# Reshaping a nanobody against tubulin-specific chaperone A

The target was tubulin-specific chaperone A from *Tremella mesenterica*.

Target sequence: MADDDFWVAEVIKQLDIKKGSLQRLWKEEQLYLKEVAEAQAQLDKLKQEGADGADVRNAAKIQQEAIKMVWRSRESTGQALRELNVFLDGSSGEELIMNTQSYQSALALSEEVTAASQAEINKRDASPSNV

Starting nanobody, numbered sequentially along the chain: EVKLVESGGGLVQPGGSLRLSCAASGSNFRLNTMGWYRQTPGKQRDLVADIFGSYLTRYGDSVKGRFTISRDNTKNTVYLQMNSLKPEDTAVYYCYGKRLGGTKYWGQGTQVTVSS

Co-folded model of the target and the binder:
């Protein structure tokens, strides 16, 4: 009984820590994705308007830098997601853990990040001209 | 009936290494926790190391950095790698396992002797 309390508390502690890390990194990744969309829209607008070549080259540079930040951010988010999933998967089937708020909220975040990340991959693959 | 079978004990010189194994049989369910206690004559069993699932570990203070516990990802089998062995590690090593909310199952023990 005392050993059960110890292990449940340790799993809850790790779930809370890993959830917090993922939540922060996911929010940062979402901000970078928004910056890519904004930089792409600005580049497209300048090209359609026939803007000066220096302005177009500068906007393209900004867009490329924003894309680099998304890729670096995705690596960090992906690592945090995998670390959280170690504990979620390892606790699957354990009612003493699965019924906790820590488990349920961590699972919800994991599912949200996974679904959104798959949607971005599908969108990229459907438009290969941007490869 | 759940049955735990230890192996890998024996005689080794100081500074040597041993690897203990423990397999559970007669059970169709996963033991959440598996691990090792040790006992010298006239003393209570002391925690050596245990592992929850395959990812959370606990070590007794006297063995940290020298012993490593591990577990197969799908099996009720646990391993204890014992390095840099000292005479004070001499004991009977007992495997144990349990589910959350259950009682402990114990092996019969395996002797580890560290002597010149």
């Amino acid at each position: 009984m005392a050993d059960d309390d110890f292990w449940v508390a340790e799993v809850i502690k790790q779930l809370d820590i890993k959830k917090g890390s993922l939540q922060r990194l996911w929010k940062e990744e979402q901000l970078y994705l928004k910056e890519v969309a904004e930089a792409q829209a600005q580049l497209d607008k300048l090209k359609q308007e026939g803007a000066d070549g220096a302005d177009v080259r500068n906007a393209a540079k900004i867009q490329q830098e924003a894309i680099k930040m998304v890729w670096r951010s995705r690596e960090s988010t992906g690592q945090a997601l995998r670390e959280l999933n170690v504990f979620l998967d390892g606790s699957s089937g354990e009612e003493l853990i699965m019924n906790t708020q820590s488990y349920q909220s961590a699972l919800a975040l994991s599912e949200e990040v996974t679904a959104a990340s798959q949607a971005e991959i599908n969108k990229r693959d459907a438009s290969p001209s941007n490869v | 009936e759940v049955k735990l079978v230890e192996s890998g004990g024996g005689l080794v010189q100081p500074g040597g290494s041993l690897r203990l194994s423990c397999a559970a049989s007669g059970s169709n369910f996963r033991l959440n926790t598996m691990g090792w206690y040790r006992q010298t004559p006239g003393k209570q069993r002391d925690l050596v190391a245990d592992i929850f699932g395959s990812y959370l570990t606990r070590y007794g203070d006297s063995v940290k950095g020298r012993f490593t516990i591990s577990r197969d990802n799908t099996k009720n089998t646990v391993y204890l790698q014992m390095n840099s062995l000292k005479p004070e590690d001499t004991a009977v090593y007992y495997c144990y396992g349990k589910r959350l909310g259950g009682t402990k199952y114990w092996g019969q023990g395996t002797q580890v002797t560290v002597s010149s």

All structures and binding effects described here were predicted, and none were measured.

## 1. p.Leu100Ile

The p.Leu100Ile mutant was predicted to bind worse than the starting design. In the binder's CDR3, Leu100 had packed against target Asp4, Val8, Glu94, Leu96 and Ile97, while isoleucine reached only Asp4 and Leu96. Isoleucine is just as hydrophobic but branches closer to the backbone, so shape probably mattered here.

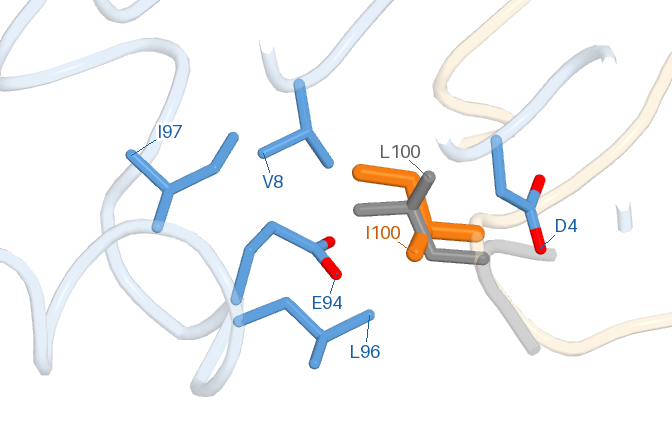
The p.Leu100Ile replacement (old side chain gray, new orange) with target Asp4, Val8, Glu94, Leu96 and Ile97 (blue). Here and below, any dashes link polar atoms that lie close in one sampled model; the text goes by what most predictions agree on, which may be fewer bonds.

## 2. p.Phe52Tyr

Modelled binding for p.Phe52Tyr was probably indistinguishable from that of the running best, still the starting design. The CDR2 ring stayed against target Trp7 and Val11 but lost Ile97. Its new hydroxyl brought no evident benefit, and Phe52 remained.

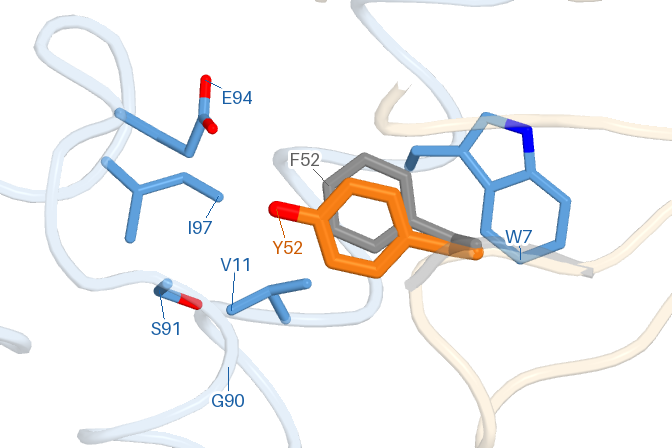
The p.Phe52Tyr replacement near target Trp7, Val11 and Ile97.

## 3. p.Arg58Gln

The predictions suggested that p.Arg58Gln disfavored complex formation. Arg58, in CDR2, had formed a salt bridge with target Asp3 and lain against Phe6 and Trp7. The mutant could not be placed reliably, but a shorter, neutral glutamine could not have preserved that charge pairing.

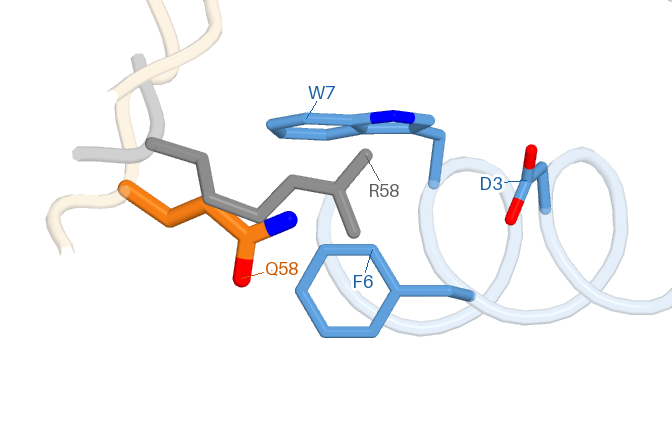
The p.Arg58Gln replacement with target Asp3, Phe6 and Trp7.

## 4. p.Thr33Ala/p.Asp50Glu/p.Leu56Ala/p.Arg99Phe

This mutant was expected to bind far worse than the running best, and its position on the target was uncertain. Binder Thr33, Asp50 and Leu56 had all touched target Trp7, with Leu56 also covering Glu10, Val11 and Phe87. Binder Arg99 had only grazed target Asp4. The alanines may have stripped away packing around the tryptophan, though no single replacement could be blamed.

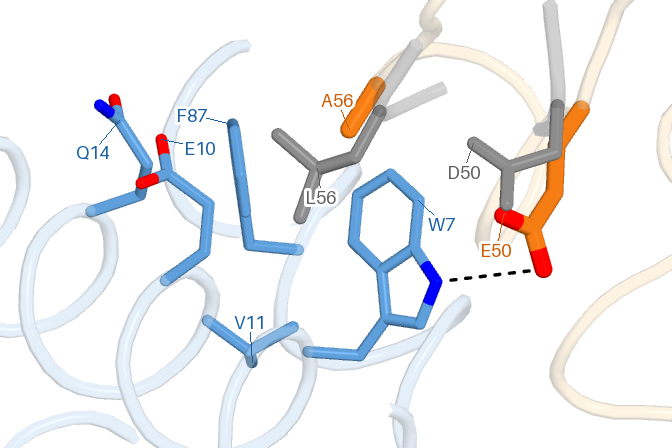
The p.Leu56Ala and p.Asp50Glu replacements with target Trp7, Glu10, Val11, Gln14 and Phe87.

## 5. p.Thr33Ala/p.Tyr55Val/p.Leu100Lys/p.Gly102Arg

These replacements gave a complex predicted to be much looser than the running best, with no dependable binding geometry. Previously, binder Thr33 had met target Trp7, binder Tyr55 had covered target Val86, Phe87 and Gly90, and binder Gly102 had brushed target Asp4. Putting a charged lysine at binder position 100, beside target Val8, Leu96 and Ile97, was one plausible cost among the simultaneous changes.

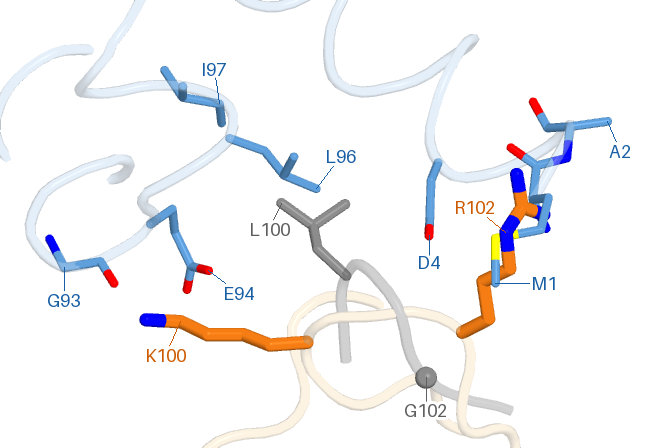
The p.Leu100Lys and p.Gly102Arg replacements, laid onto the earlier design's pose, near target Asp4, Glu94, Leu96 and Ile97.

## 6. p.Arg58Asn

In the models, p.Arg58Asn strongly disfavored complex formation, and no trustworthy placement emerged. Asparagine is neutral like glutamine and shorter still. It presumably gave up both the salt bridge to target Asp3 and the reach needed to lie along Phe6 and Trp7.

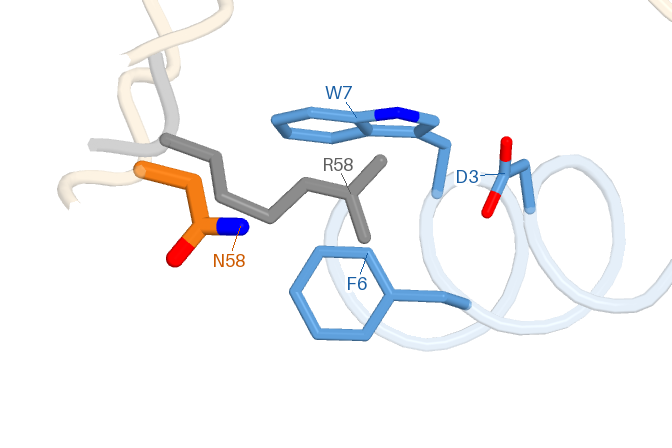
The p.Arg58Asn replacement with target Asp3, Phe6 and Trp7.

## 7. p.Asn28Ile/p.Asn32His/p.Phe52Tyr/p.Tyr55Val

This mutant was predicted to bind better and became the running best. In CDR1, Asn32 had contacted only target Glu94. His32 kept that hydrogen bond, added one to the Ser92 backbone, and packed against Ser91, Gly93 and Glu94. Binder Tyr52 lost target Ile97 but hydrogen-bonded to Ser91. Binder Val55 held on to target Val86 and Phe87 while giving up Gly90, and binder position 28 made no lasting contact before or after.

Elsewhere, binder Arg30 gained a hydrogen bond to the target's Asp89 backbone. Binder Leu100 traded target Val8 for Trp7 and bonded to Glu94 through its own backbone. A fuller grip on the target's Ser92–Glu94 loop may explain the gain, but the credit belonged to the set, and all four replacements were carried forward.

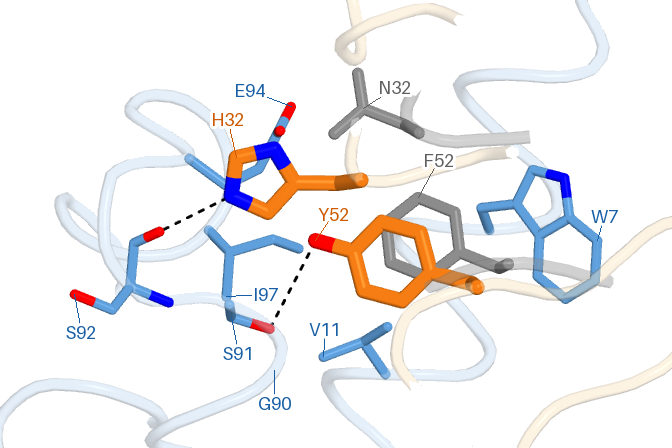
The p.Phe52Tyr and p.Asn32His replacements with target Trp7, Val11, Ser91, Ser92 and Glu94.

## 8. p.Arg99His

Computed binding for p.Arg99His was probably looser than for the new running best. Arg99, in CDR3, had been hydrogen-bonding to the backbone of target Gly93, whereas histidine only skimmed Glu94. Binder His32 gained a bond to the target's Gly90 backbone but lost Gly93, and binder Leu100 lost target Leu96. Arginine's reach seemed to help hold the target loop in place.

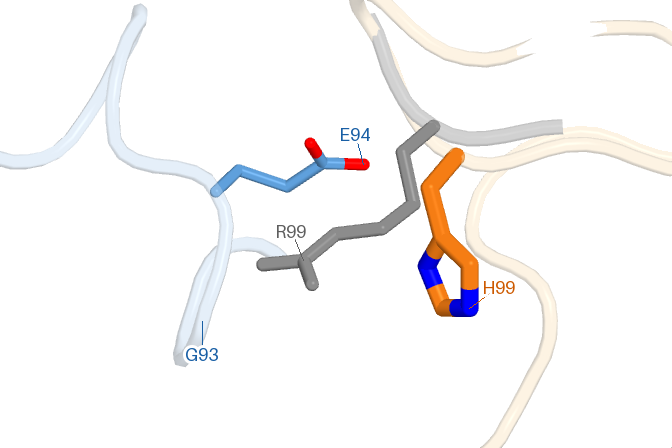
The p.Arg99His replacement with target Gly93 and Glu94.

## 9. p.Tyr52Thr

The p.Tyr52Thr replacement was predicted to work heavily against complex formation. Binder Tyr52 had packed on target Trp7 and Val11 while hydrogen-bonding to Ser91. The mutant's placement was unreliable, but threonine, despite having a hydroxyl, was probably too small to substitute for the ring.

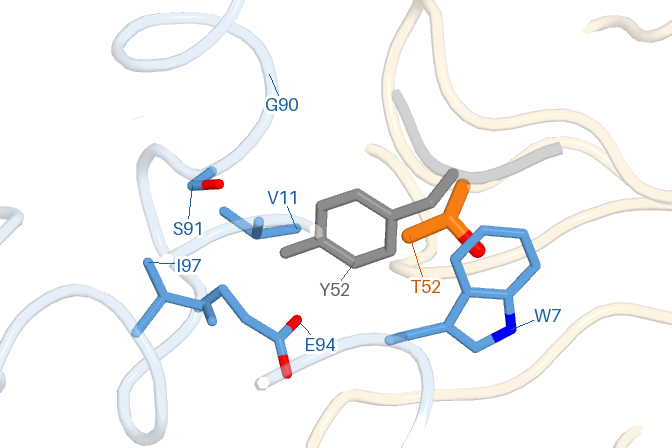
The p.Tyr52Thr replacement, laid onto the earlier design's pose, near target Trp7, Val11 and Ser91.

## 10. p.His32Asn/p.Lys98His/p.Arg99Asn/p.Leu100Gln

This mutant was expected to bind far worse than the running best. Binder Asn32 kept target Glu94 and bonded to the Gly90 backbone, but lost Ser91, Ser92 and Gly93. In CDR3, His98 reduced a salt bridge with target Asp4 to a hydrogen bond, and Asn99 exchanged the bond to Gly93 for packing on Glu94. Binder Gln100 touched target Val8 and Glu94 but abandoned Asp4, Trp7, Leu96 and Ile97.

Binder Arg30 and Thr33 also lost contacts. New hydrogen bonds from binder Tyr37, Asp50 and Tyr52 apparently could not offset the combined loss of packing and charge pairing.

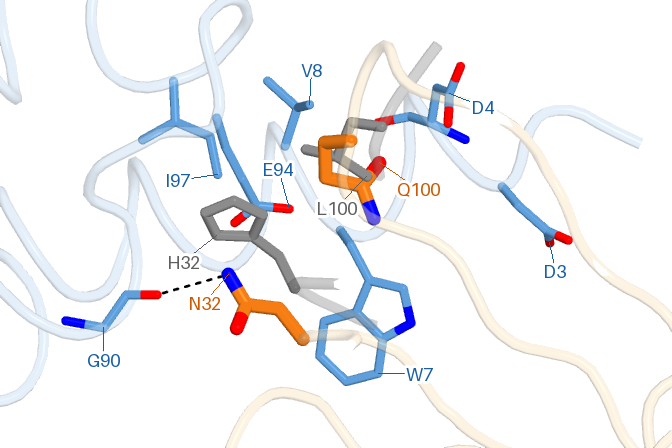
The p.Leu100Gln and p.His32Asn replacements with target Asp4, Trp7, Val8, Gly90, Glu94 and Ile97.

## 11. p.Arg30Glu

The p.Arg30Glu complex was predicted to be looser than the running best. Arg30, in CDR1, had hydrogen-bonded to the backbone of target Asp89 and Gly90. Glutamate made no stable contact, and binder His32 lost its packing on target Ser91 and Gly93. A carboxylate cannot donate hydrogen bonds to backbone carbonyls, and this acidic region may also have repelled it.

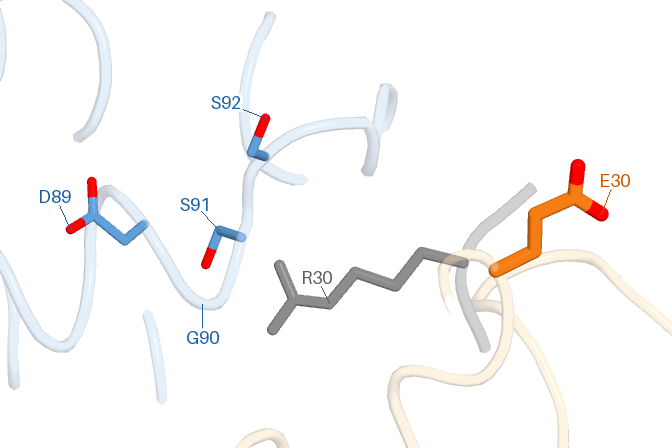
The p.Arg30Glu replacement with target Asp89, Gly90, Ser91 and Ser92.

## 12. p.Tyr52Leu

By prediction, p.Tyr52Leu sharply disfavored complex formation. Leucine still touched target Trp7 and Val11, but the hydrogen bond to Ser91 vanished, and binder His32 let go of target Ser91, Ser92 and Gly93. Phenylalanine had matched tyrosine earlier, while threonine and leucine both fell far short. That pattern pointed to the aromatic ring more than the hydroxyl.

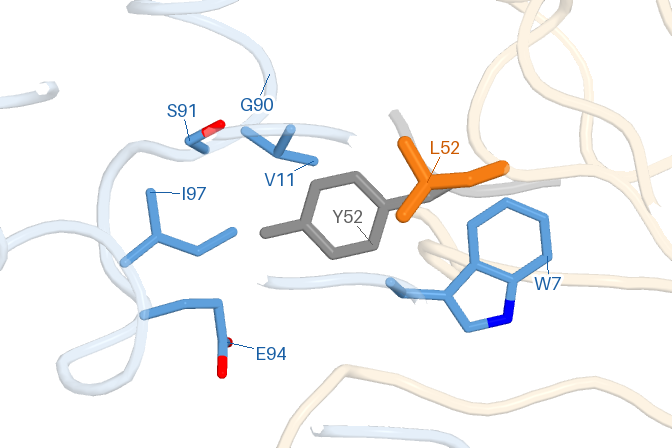
The p.Tyr52Leu replacement with target Trp7, Val11 and Ser91.

## 13. p.Arg58Asn

Made on the current running best, p.Arg58Asn was again predicted to bind far worse. No credible pose replaced the arginine's contacts with target Asp3, Phe6 and Trp7. The firmer hold on the target loop had apparently not made this anchor dispensable.

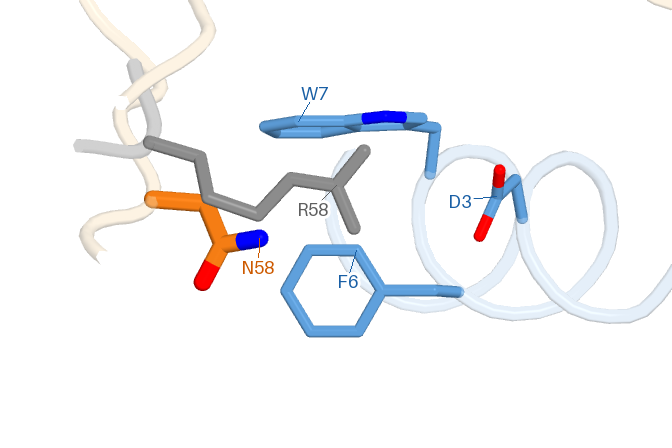
The p.Arg58Asn replacement beside target Asp3, Phe6 and Trp7.

## 14. p.Thr33Leu

The p.Thr33Leu mutant was probably tighter in the models and became the running best. Both side chains at this CDR1 position packed on target Trp7, but the larger, nonpolar leucine may have fitted the indole ring better. The neighbors shifted too: binder Leu100 regained target Val8, binder Tyr52 moved its hydrogen bond from target Ser91 to Glu94, and binder His32 lost its own bond to Glu94.

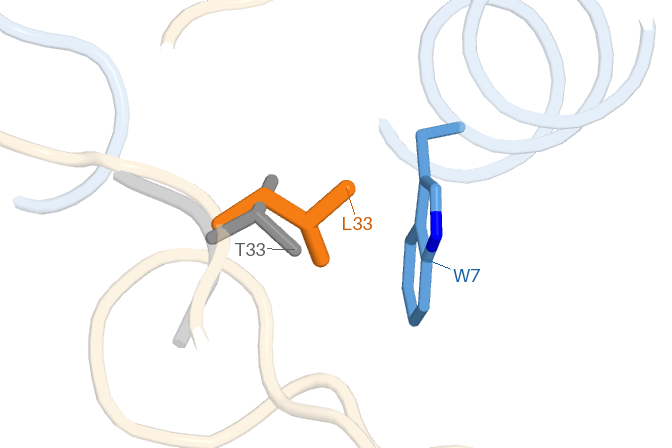
The p.Thr33Leu replacement with target Trp7.

## 15. p.Arg30Gln/p.Leu56Met/p.Thr57Gln/p.Arg58His

Together, these replacements were predicted to disfavor complex formation strongly. Binder Gln30 lost the bond to target Asp89 and hardly reached Gly90. Binder Met56 kept leucine's contacts with target Glu10, Val11, Gln14 and Phe87 and added Trp7, which binder position 57 only grazed in either form. Binder His58 still lay against target Phe6 and Trp7 but made no salt bridge to Asp3, and binder His32 and Tyr52 rearranged around the target loop.

Losing both arginines was a likely cause, consistent with the earlier single mutants, although this one could not separate the effects.

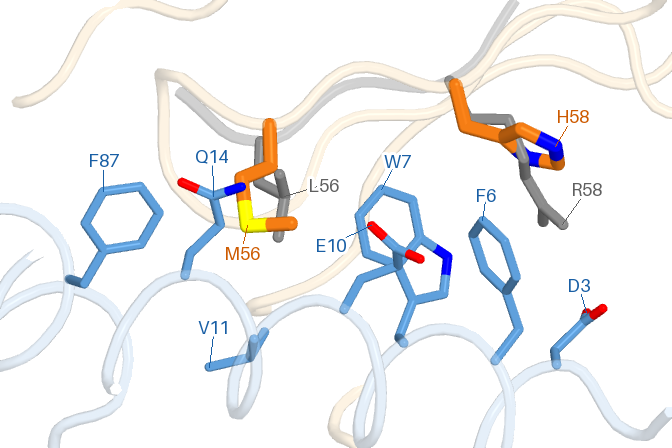
The p.Leu56Met and p.Arg58His replacements with target Asp3, Phe6, Trp7, Glu10, Val11, Gln14 and Phe87.

## The overall best

The best design came from mutant 14 and carried p.Asn28Ile/p.Asn32His/p.Thr33Leu/p.Phe52Tyr/p.Tyr55Val. It was predicted to bind far better than the starting nanobody, with moderate confidence in the modelled interface.

Final sequence: EVKLVESGGGLVQPGGSLRLSCAASGSIFRLHLMGWYRQTPGKQRDLVADIYGSVLTRYGDSVKGRFTISRDNTKNTVYLQMNSLKPEDTAVYYCYGKRLGGTKYWGQGTQVTVSS

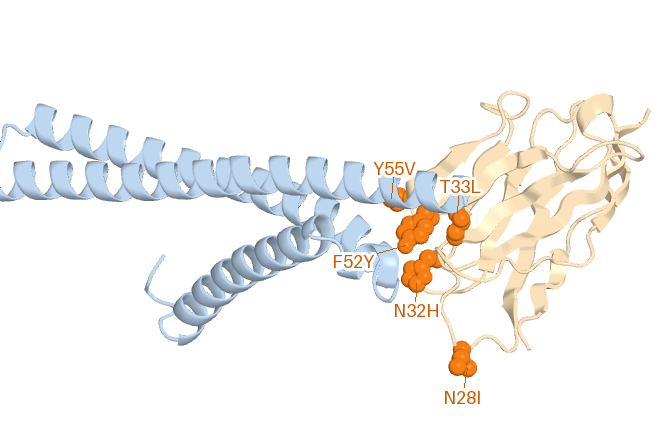
The whole final complex, with the target pale blue, the binder pale orange and side chains that differ from the start as orange spheres.

## What this target wants from a binder

The predictions favored close packing around the target's helical Trp7, with an aromatic ring at binder position 52 and leucine at 33. Leucine also suited binder position 100, where it reached target Val8, Leu96 and Ile97. Binder Val55 and Leu56 covered target Phe87 and its neighbors, though neither was tested alone.

Around that core, the models favored long, positively charged side chains: binder Arg58 for target Asp3, Arg30 for the Asp89 backbone, and Arg99 near the Gly93 loop. Binder Lys98 paired with target Asp4 and binder His32 lay along the loop, but both were changed only in combinations.

The replacements to avoid, on these predictions, were shorter, neutral residues at binder position 58, nonaromatic ones at 52, glutamate at 30, histidine at 99, and even the closely related isoleucine at 100.